Designing a minibinder against the aromatic ring-opening dioxygenase LigA

Target, LigA: MTVRAGEPFDLARSAAEVAALLTAPLPAAGPAVAEGDPDSGEWRATTGEGFRAVPLWESDDDGDDDPDEAEEAAEARLDALVAELDTRWGPHHRVAVHVALLLKEEGTPVPALFDALLAEDCYGDLSVWGPLPGPGDRWVGVSVGRSDGDAPLVMAAVVSDRPILAPPPPAWL

Starting binder: SHRPSMKDVHKALRDIIEEVKEENVKKGKSPEEAMEIYKEMMRGLLQILDKHMGGGKRVDHDENLRDIEELRKKILKKIN

Predicted structure:
């Protein structure tokens, strides 16, 4: 559950929030810290060395919705956001999160940015732009996903002061 | 009914990795044999994830889980 619960999807607001990440302060060092709303504990952001991840939107927890329809609607909303950001920043490229997932389950350390996304059940492929101008070069990515069919869908954004790349598999893969 | 999710995939990945490590030891595989079996499992898992999650907008968790289970059976037969 995120601090976006109960808010409707708003394409313009979501795009503005992604753009605002380009100038957000990013720590030069230190551990990743997940922040929640002090009253509810809902996920507000995760910030670590050179990166920040935030929720943009969360689906309603409405028991009447067909899970397949909810997923299709969320994917369409992400597609709309991606198309808007493509017009601003040029074509994106995809970064698969599943290599980081496999390595984490195997016990291999993964970059903190991916560990933060996986901790918030953000398993979807990232659509990534960069380098973009900020206080240095910046990379931003967006995704949508959920942990299971009973969980809300979460659309997330991430910013990094270094390229967002899937971790390399071991050489023998 | 409950639909498969990424938590189910996460669990299936963890389970096959742990099980294969344990079975290699139980069956007395040499270090070389155990490593080759482990590599085959990991290559198979990456190929399955690439097939079902790579570049796609929508993930078919049912096919993902089915392929992981088939790989698990194949790998365990090699150990036994």
């Amino acid at each position: 559950m995120t601090v976006r619960a109960g808010e409707p999807f708003d394409l313009a607001r979501s795009a503005a929030e992604v753009a605002a990440l380009l100038t957000a302060p990013l720590p030069a060092a230190g551990p990743a810290v997940a922040e929640g709303d002090p009253d509810s504990g809902e996920w507000r952001a995760t910030t670590g060395e050179g990166f920040r991840a935030v929720p943009l939107w969360e689906s309603d927890d409405d028991g009447d919705d067909d899970p397949d329809e909810a997923e299709e609607a969320a994917e369409a909303r992400l597609d709309a956001l991606v198309a808007e950001l493509d017009t601003r920043w040029g074509p994106h490229h995809r970064v698969a999160v599943h290599v980081a997932l496999l390595l984490k389950e195997e016990g291999t350390p993964v970059p903190a940015l991916f560990d933060a996304l996986l901790a918030e059940d953000c398993y979807g492929d990232l659509s990534v732009w960069g380098p973009l101008p900020g206080p240095g070069d910046r990379w931003v990515g967006v995704s949508v996903g959920r942990s299971d069919g009973d969980a809300p869908l979460v659309m997330a954004a991430v910013v990094s002061d270094r390229p967002i790349l899937a971790p390399p598999p071991p050489a023998w893969l | 009914s409950h639909r498969p999710s990424m938590k189910d995939v996460h669990k299936a990945l963890r389970d096959i990795i742990e099980e294969v490590k344990e079975e290699n030891v139980k069956k007395g595989k040499s270090p070389e044999e155990a490593m080759e079996i482990y590599k085959e499992m990991m290559r198979g898992l990456l190929q399955i994830l690439d097939k079902h999650m790579g570049g796609g907008k929508r993930v078919d968790h049912d096919e993902n889980l089915r392929d992981i289970e088939e790989l698990r059976k194949k790998i365990l037969k090699k150990i036994n």

Every structure and binding effect described here was predicted by computation, not measured.

The first candidate was K39R+D50F, in the binder's second helix, where Lys39 lay against target Trp172 and Asp50 hydrogen-bonded to target His98. The predicted result was a large loss of binding relative to the starting design, which remained the incumbent, or best design so far. No reliable bound arrangement emerged. A bulky ring in place of a small polar group may have been responsible, though neither substitution was tested alone.

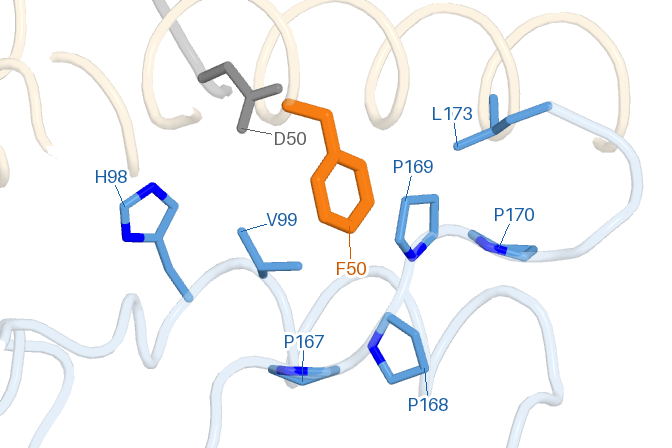
D50F near target His98, Val99 and Leu173, with the old side chain gray, the new one orange and target residues blue. Throughout, dashed lines are the polar contacts of just the one model drawn; some don't hold up in repeat predictions, and the text doesn't count them.

In K7V+L46F, binder Lys7 had only grazed the target, while Leu46 had packed against target Leu102 and Leu173. Following these substitutions, the binder was expected to bind more weakly. Val7 met target Asp148, and Phe46 additionally reached target Val99, Leu103, Pro169 and Pro170. However, a hydrogen bond to target Trp172 and a salt bridge to target Asp68 disappeared, suggesting that the new packing strained the fit elsewhere.

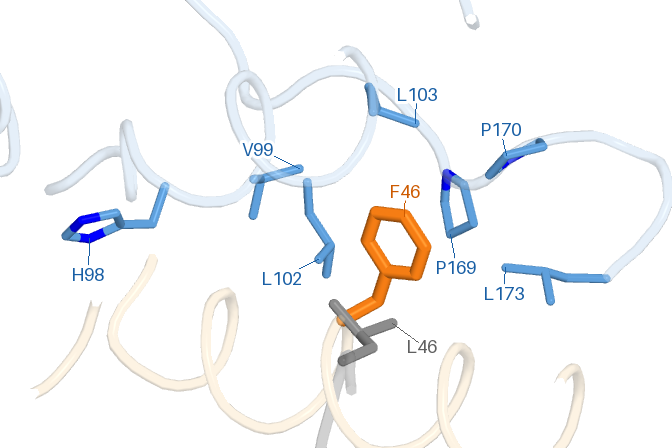
L46F among target Val99, Leu102, Leu103 and Leu173.

M6Y+L49R changed binder Met6, which touched target Tyr123 and shared a backbone hydrogen bond with target Ser147, and binder Leu49, which rested on target His98 and Leu102. The candidate was predicted to bind far less strongly than the incumbent and could not be placed confidently. Burying a charge against leucine was one plausible cost.

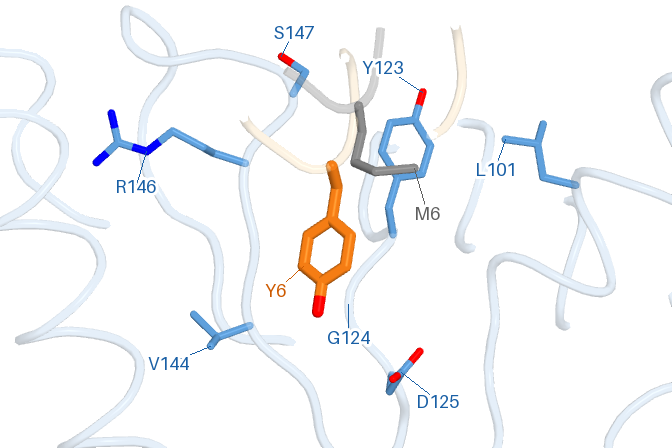
M6Y beside target Leu101, Tyr123 and Ser147.

M6W+K39V altered the binder's contacts with target Tyr123 and Trp172, respectively. Its modelled binding underperformed the incumbent's. Both contacts survived and Trp6 also reached target Leu101, but binder Gly55 lost its hydrogen bond to target Asp125. The larger ring may have displaced that binder loop.

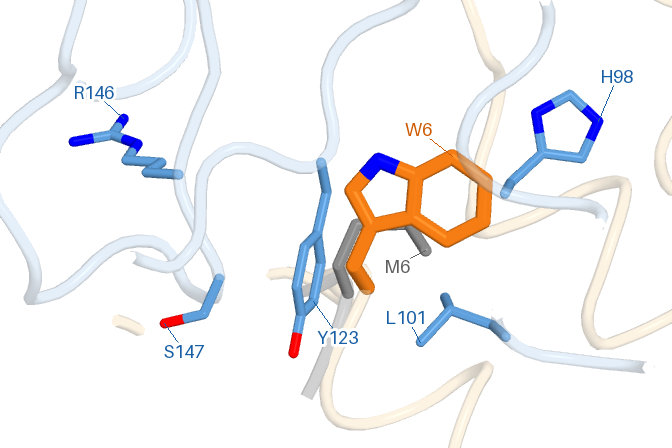
M6W beside target His98, Leu101 and Tyr123.

In R43I+H61F, binder Arg43 had bonded to the backbone of target Trp172 and touched target Leu173, while His61, in the third helix, had no steady partner. The result was a predicted gain, and this candidate became the incumbent. Ile43 gave up the hydrogen bond but kept the packing, and Phe61 settled against target Ser147 and Asp148. Covering that loop may have outweighed the lost bond.

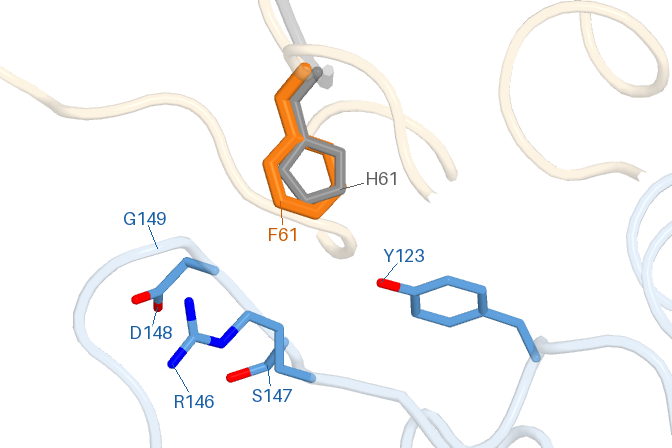
H61F beside target Arg146, Ser147 and Asp148.

S5M+I17E+D50P replaced binder residues touching target Asp148, Glu106 and His98, respectively. Afterwards the binder was computed to bind far more weakly, with no dependable pose. Glu17 probably faced a like charge, and proline tends to disrupt helices.

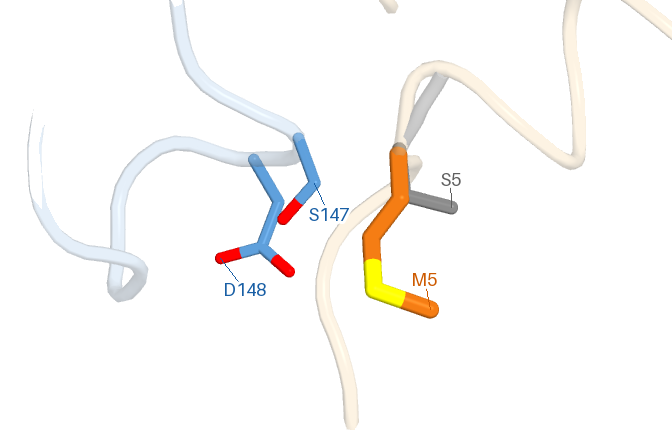
S5M near target Ser147 and Asp148.

In M6N+K21Y, binder Met6 had lain against target Asp121, Tyr123 and Ser147, while Lys21 had brushed target Glu106. The candidate was expected to bind much less strongly than the incumbent. Asn6 kept the backbone bond and added a hydrogen bond to the backbone of target Arg146, while Tyr21 found no lasting partner. New polar bonding apparently did not make up for methionine's hydrophobic bulk.

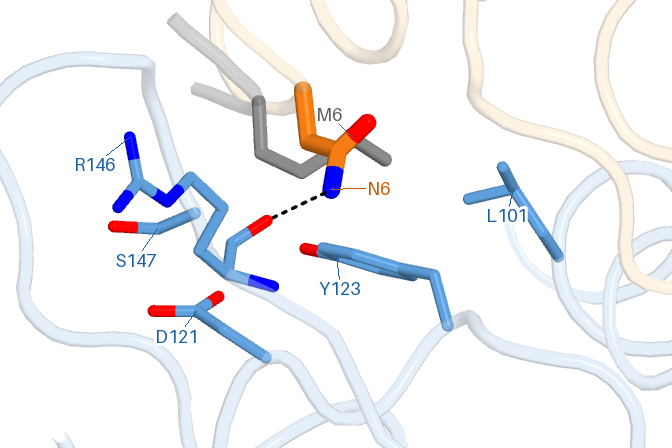
M6N among target Tyr123, Arg146 and Ser147.

I17H+I43V+G56Y changed two binder isoleucines, on target Glu106 and Leu173, and a loop glycine that skimmed target Glu75 and Asp125. Its predicted binding fell far short of the incumbent's. His17 shifted to target Glu105, Val43 scarcely reached Leu173, and Tyr56 met target Glu75 and Val144. Looser helix packing or the loss of glycine's flexibility could have been the cause.

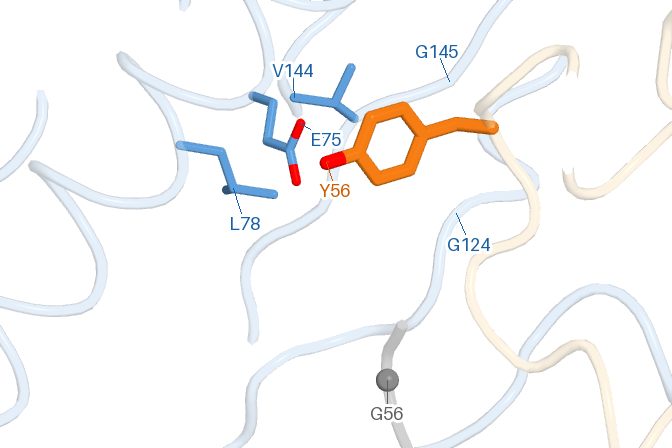
G56Y near target Glu75, Leu78 and Val144.

M6Q+Y38I+D50S replaced the binder's methionine on target Tyr123, along with Tyr38 and Asp50, which hydrogen-bonded to target Glu106 and His98. The computed result was a large loss, without a credible pose. Disturbing these separate anchors together was probably too much.

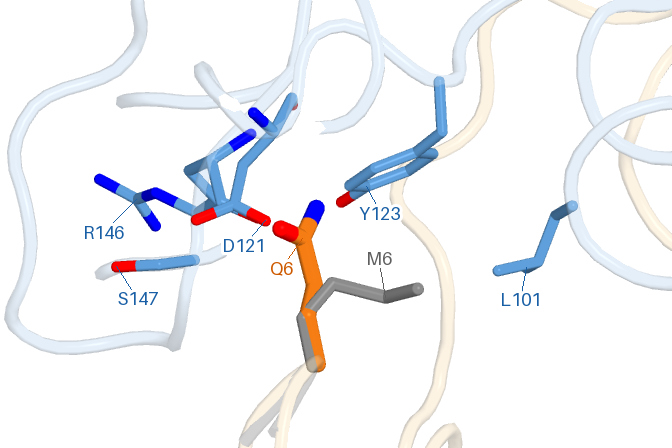
M6Q near target Asp121, Tyr123 and Ser147.

In H10R+I43R, His10 of the binder's first helix had touched target Leu101 and hydrogen-bonded to target Glu105, while Ile43 had rested on target Leu173. With these substitutions the binder was predicted to bind more strongly, and it became the incumbent. Arg10 kept the packing and formed a salt bridge with Glu105, and the restored Arg43 regained its bond to the backbone of target Trp172. Arginine's reach and positive charge plausibly suited both oxygen partners.

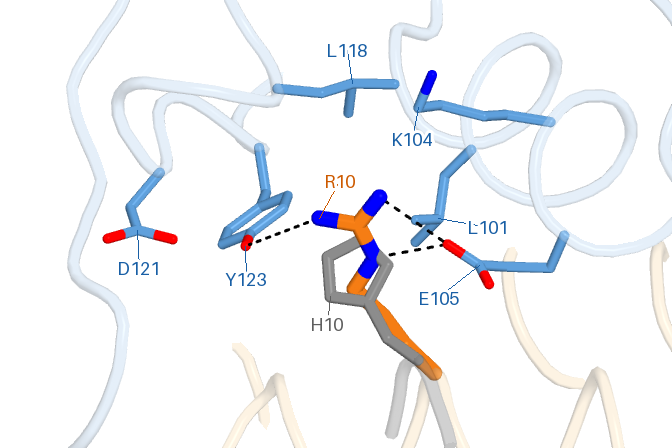
H10R among target Leu101, Glu105, Leu118 and Tyr123.

D15E+V25E+L65Y involved binder positions in the first and third helices that had no steady target contact. The candidate was modelled as binding more strongly than the incumbent and replaced it. The new residues also stayed clear of the target, but binder Arg58 gained a salt bridge to target Glu75, and binder Phe61 reached target Arg146. Any benefit was presumably indirect, and the contacts did not reveal its origin.

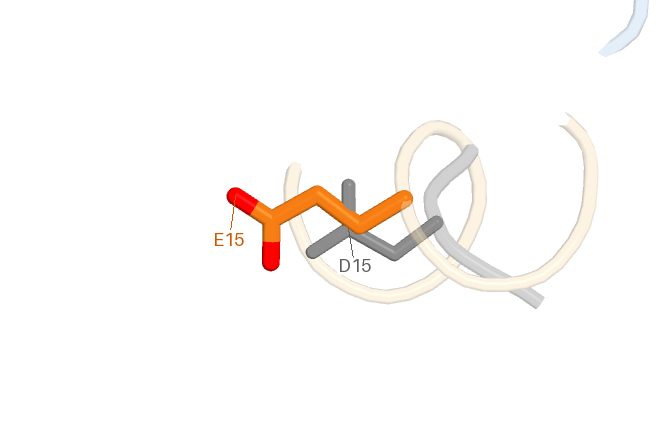
D15E, with no target residue close enough to be drawn.

In R10H+K39I+L49Y, binder Arg10 had by then added hydrogen bonds to target Tyr123 and the Leu118 backbone. Binder Lys39 had touched target Trp172, and Leu49 target His98 and Leu102. Predicted binding greatly underperformed the incumbent's, and no trustworthy pose was found. Since His10 had been compatible with earlier poses, crowding by Tyr49 may have compounded the loss of arginine.

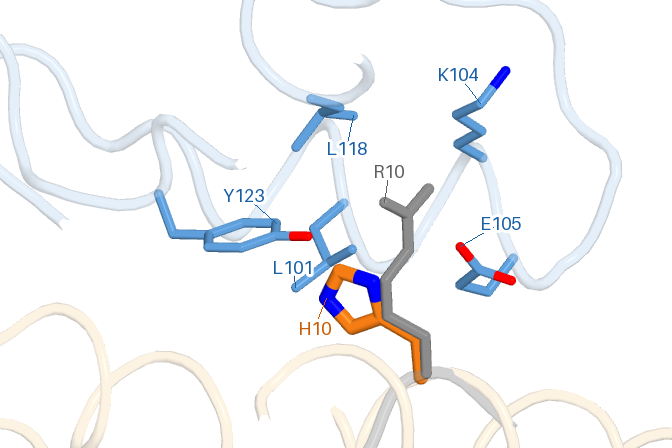
R10H near target Glu105, Leu118 and Tyr123.

M6V+L45I changed the binder residues lying on target Tyr123 and Leu102, respectively. The result was a large predicted loss. Both contacts persisted, though binder Phe61 left target Arg146, so the contacts explained little. Both new side chains branch close to the backbone and may have fitted less snugly.

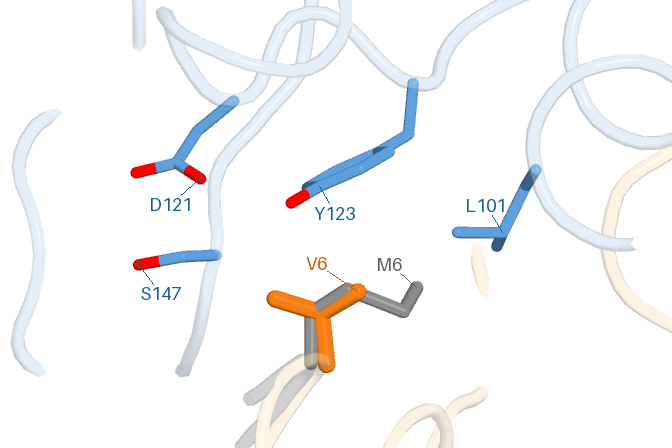
M6V beside target Leu101, Tyr123 and Ser147.

In G55N+F61T, binder Gly55 had bonded through its backbone to target Asp125, and Phe61 had covered target Arg146, Ser147 and Asp148. The binder was expected to bind about as strongly as before, and the incumbent stayed. Asn55 kept the bond, which needed no particular side chain. Thr61 lost steady contact, but binder Met53 and Val59 gained packing on target Tyr123, perhaps in compensation.

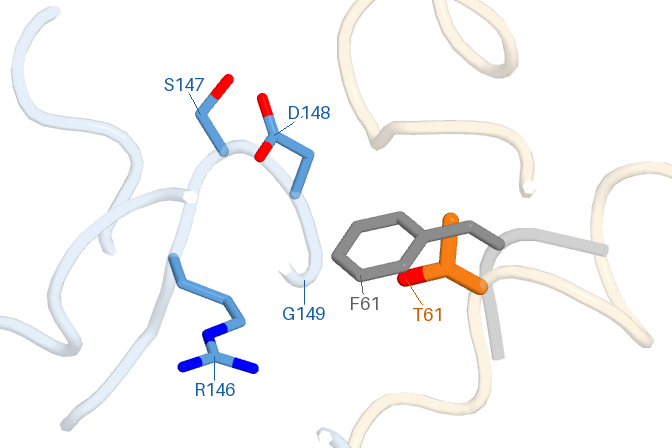
F61T near target Arg146, Ser147 and Asp148.

K39R+D50N revisited the binder's packing on target Trp172 and its hydrogen bond to target His98. The candidate was computed to bind about as strongly as the incumbent, which was retained. Arg39 added a bond to the Trp172 backbone, while Asn50 touched His98 without bonding, so the effects may have cancelled. This made Phe50 the likelier problem in the first candidate.

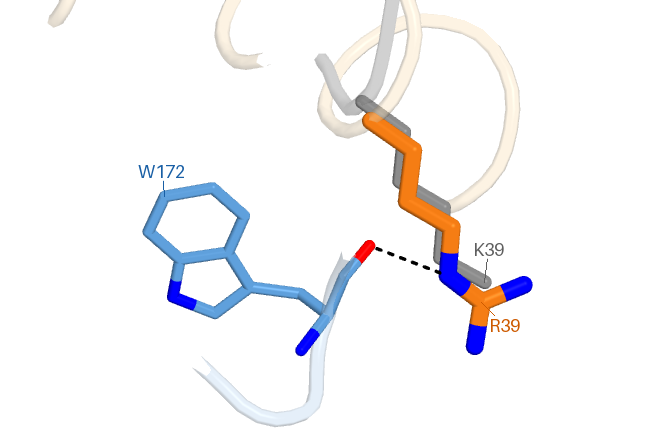
K39R beside target Trp172.

M6Q+R14L+L49G changed binder Met6 on target Tyr123, Arg14 in a salt bridge with target Glu105, and Leu49 on target His98 and Leu102. Its modelled binding fell far below the incumbent's, with no convincing placement. Removing a charge pair and hydrophobic packing together probably left too little support.

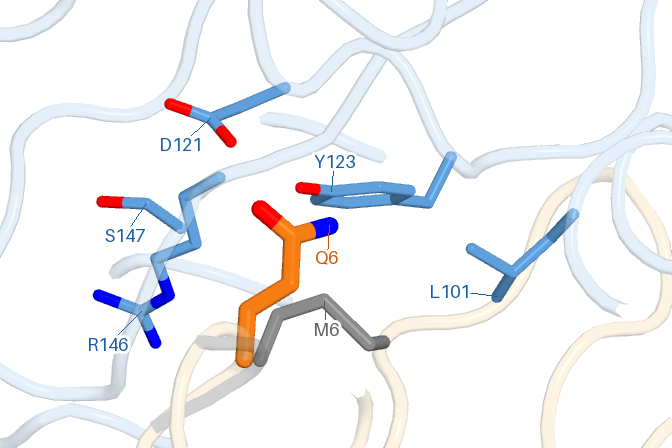
M6Q near target Leu101, Tyr123 and Ser147.

The best design overall carried H10R+D15E+V25E+H61F+L65Y, with Arg43 restored. It had a confidently modelled interface and was predicted to bind far better than the start.

Final binder: SHRPSMKDVRKALREIIEEVKEENEKKGKSPEEAMEIYKEMMRGLLQILDKHMGGGKRVDFDENYRDIEELRKKILKKIN

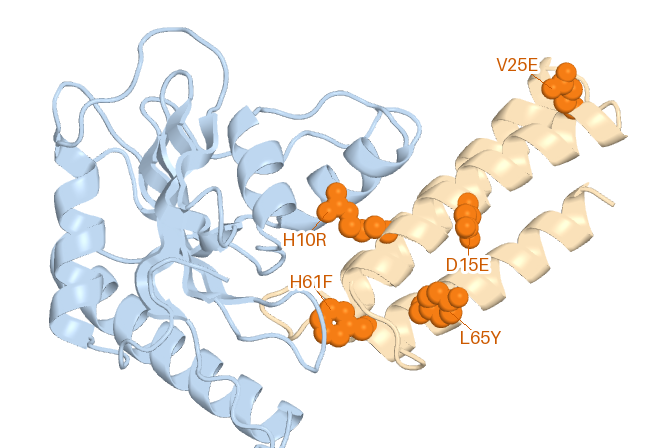
The final complex, with the target pale blue, the binder pale orange and side chains that differ from the start as orange spheres.

Taken together, the predictions favored a hydrophobic center surrounded by polar partners. Binder Met42, Leu45, Leu46 and Leu49 covered target Leu102, while flexible Met6 lay on target Tyr123. Around them, binder Arg10 and Arg14 paired with target Glu105, and binder Arg58 with target Glu72 and Glu75. Binder Tyr38 bonded to target Glu106 and binder Arg43 to the backbone of target Trp172, while the binder's backbone engaged target Ser147 and Asp125. Binder position 39 accepted lysine or arginine, position 50 accepted aspartate or asparagine, and Phe61 added packing but appeared replaceable.

The predictions disfavored every candidate that replaced binder Met6, Ile17 or Leu49, although each also carried other substitutions. They likewise argued against extra bulk in the hydrophobic center, and against new contacts gained at the expense of established ones.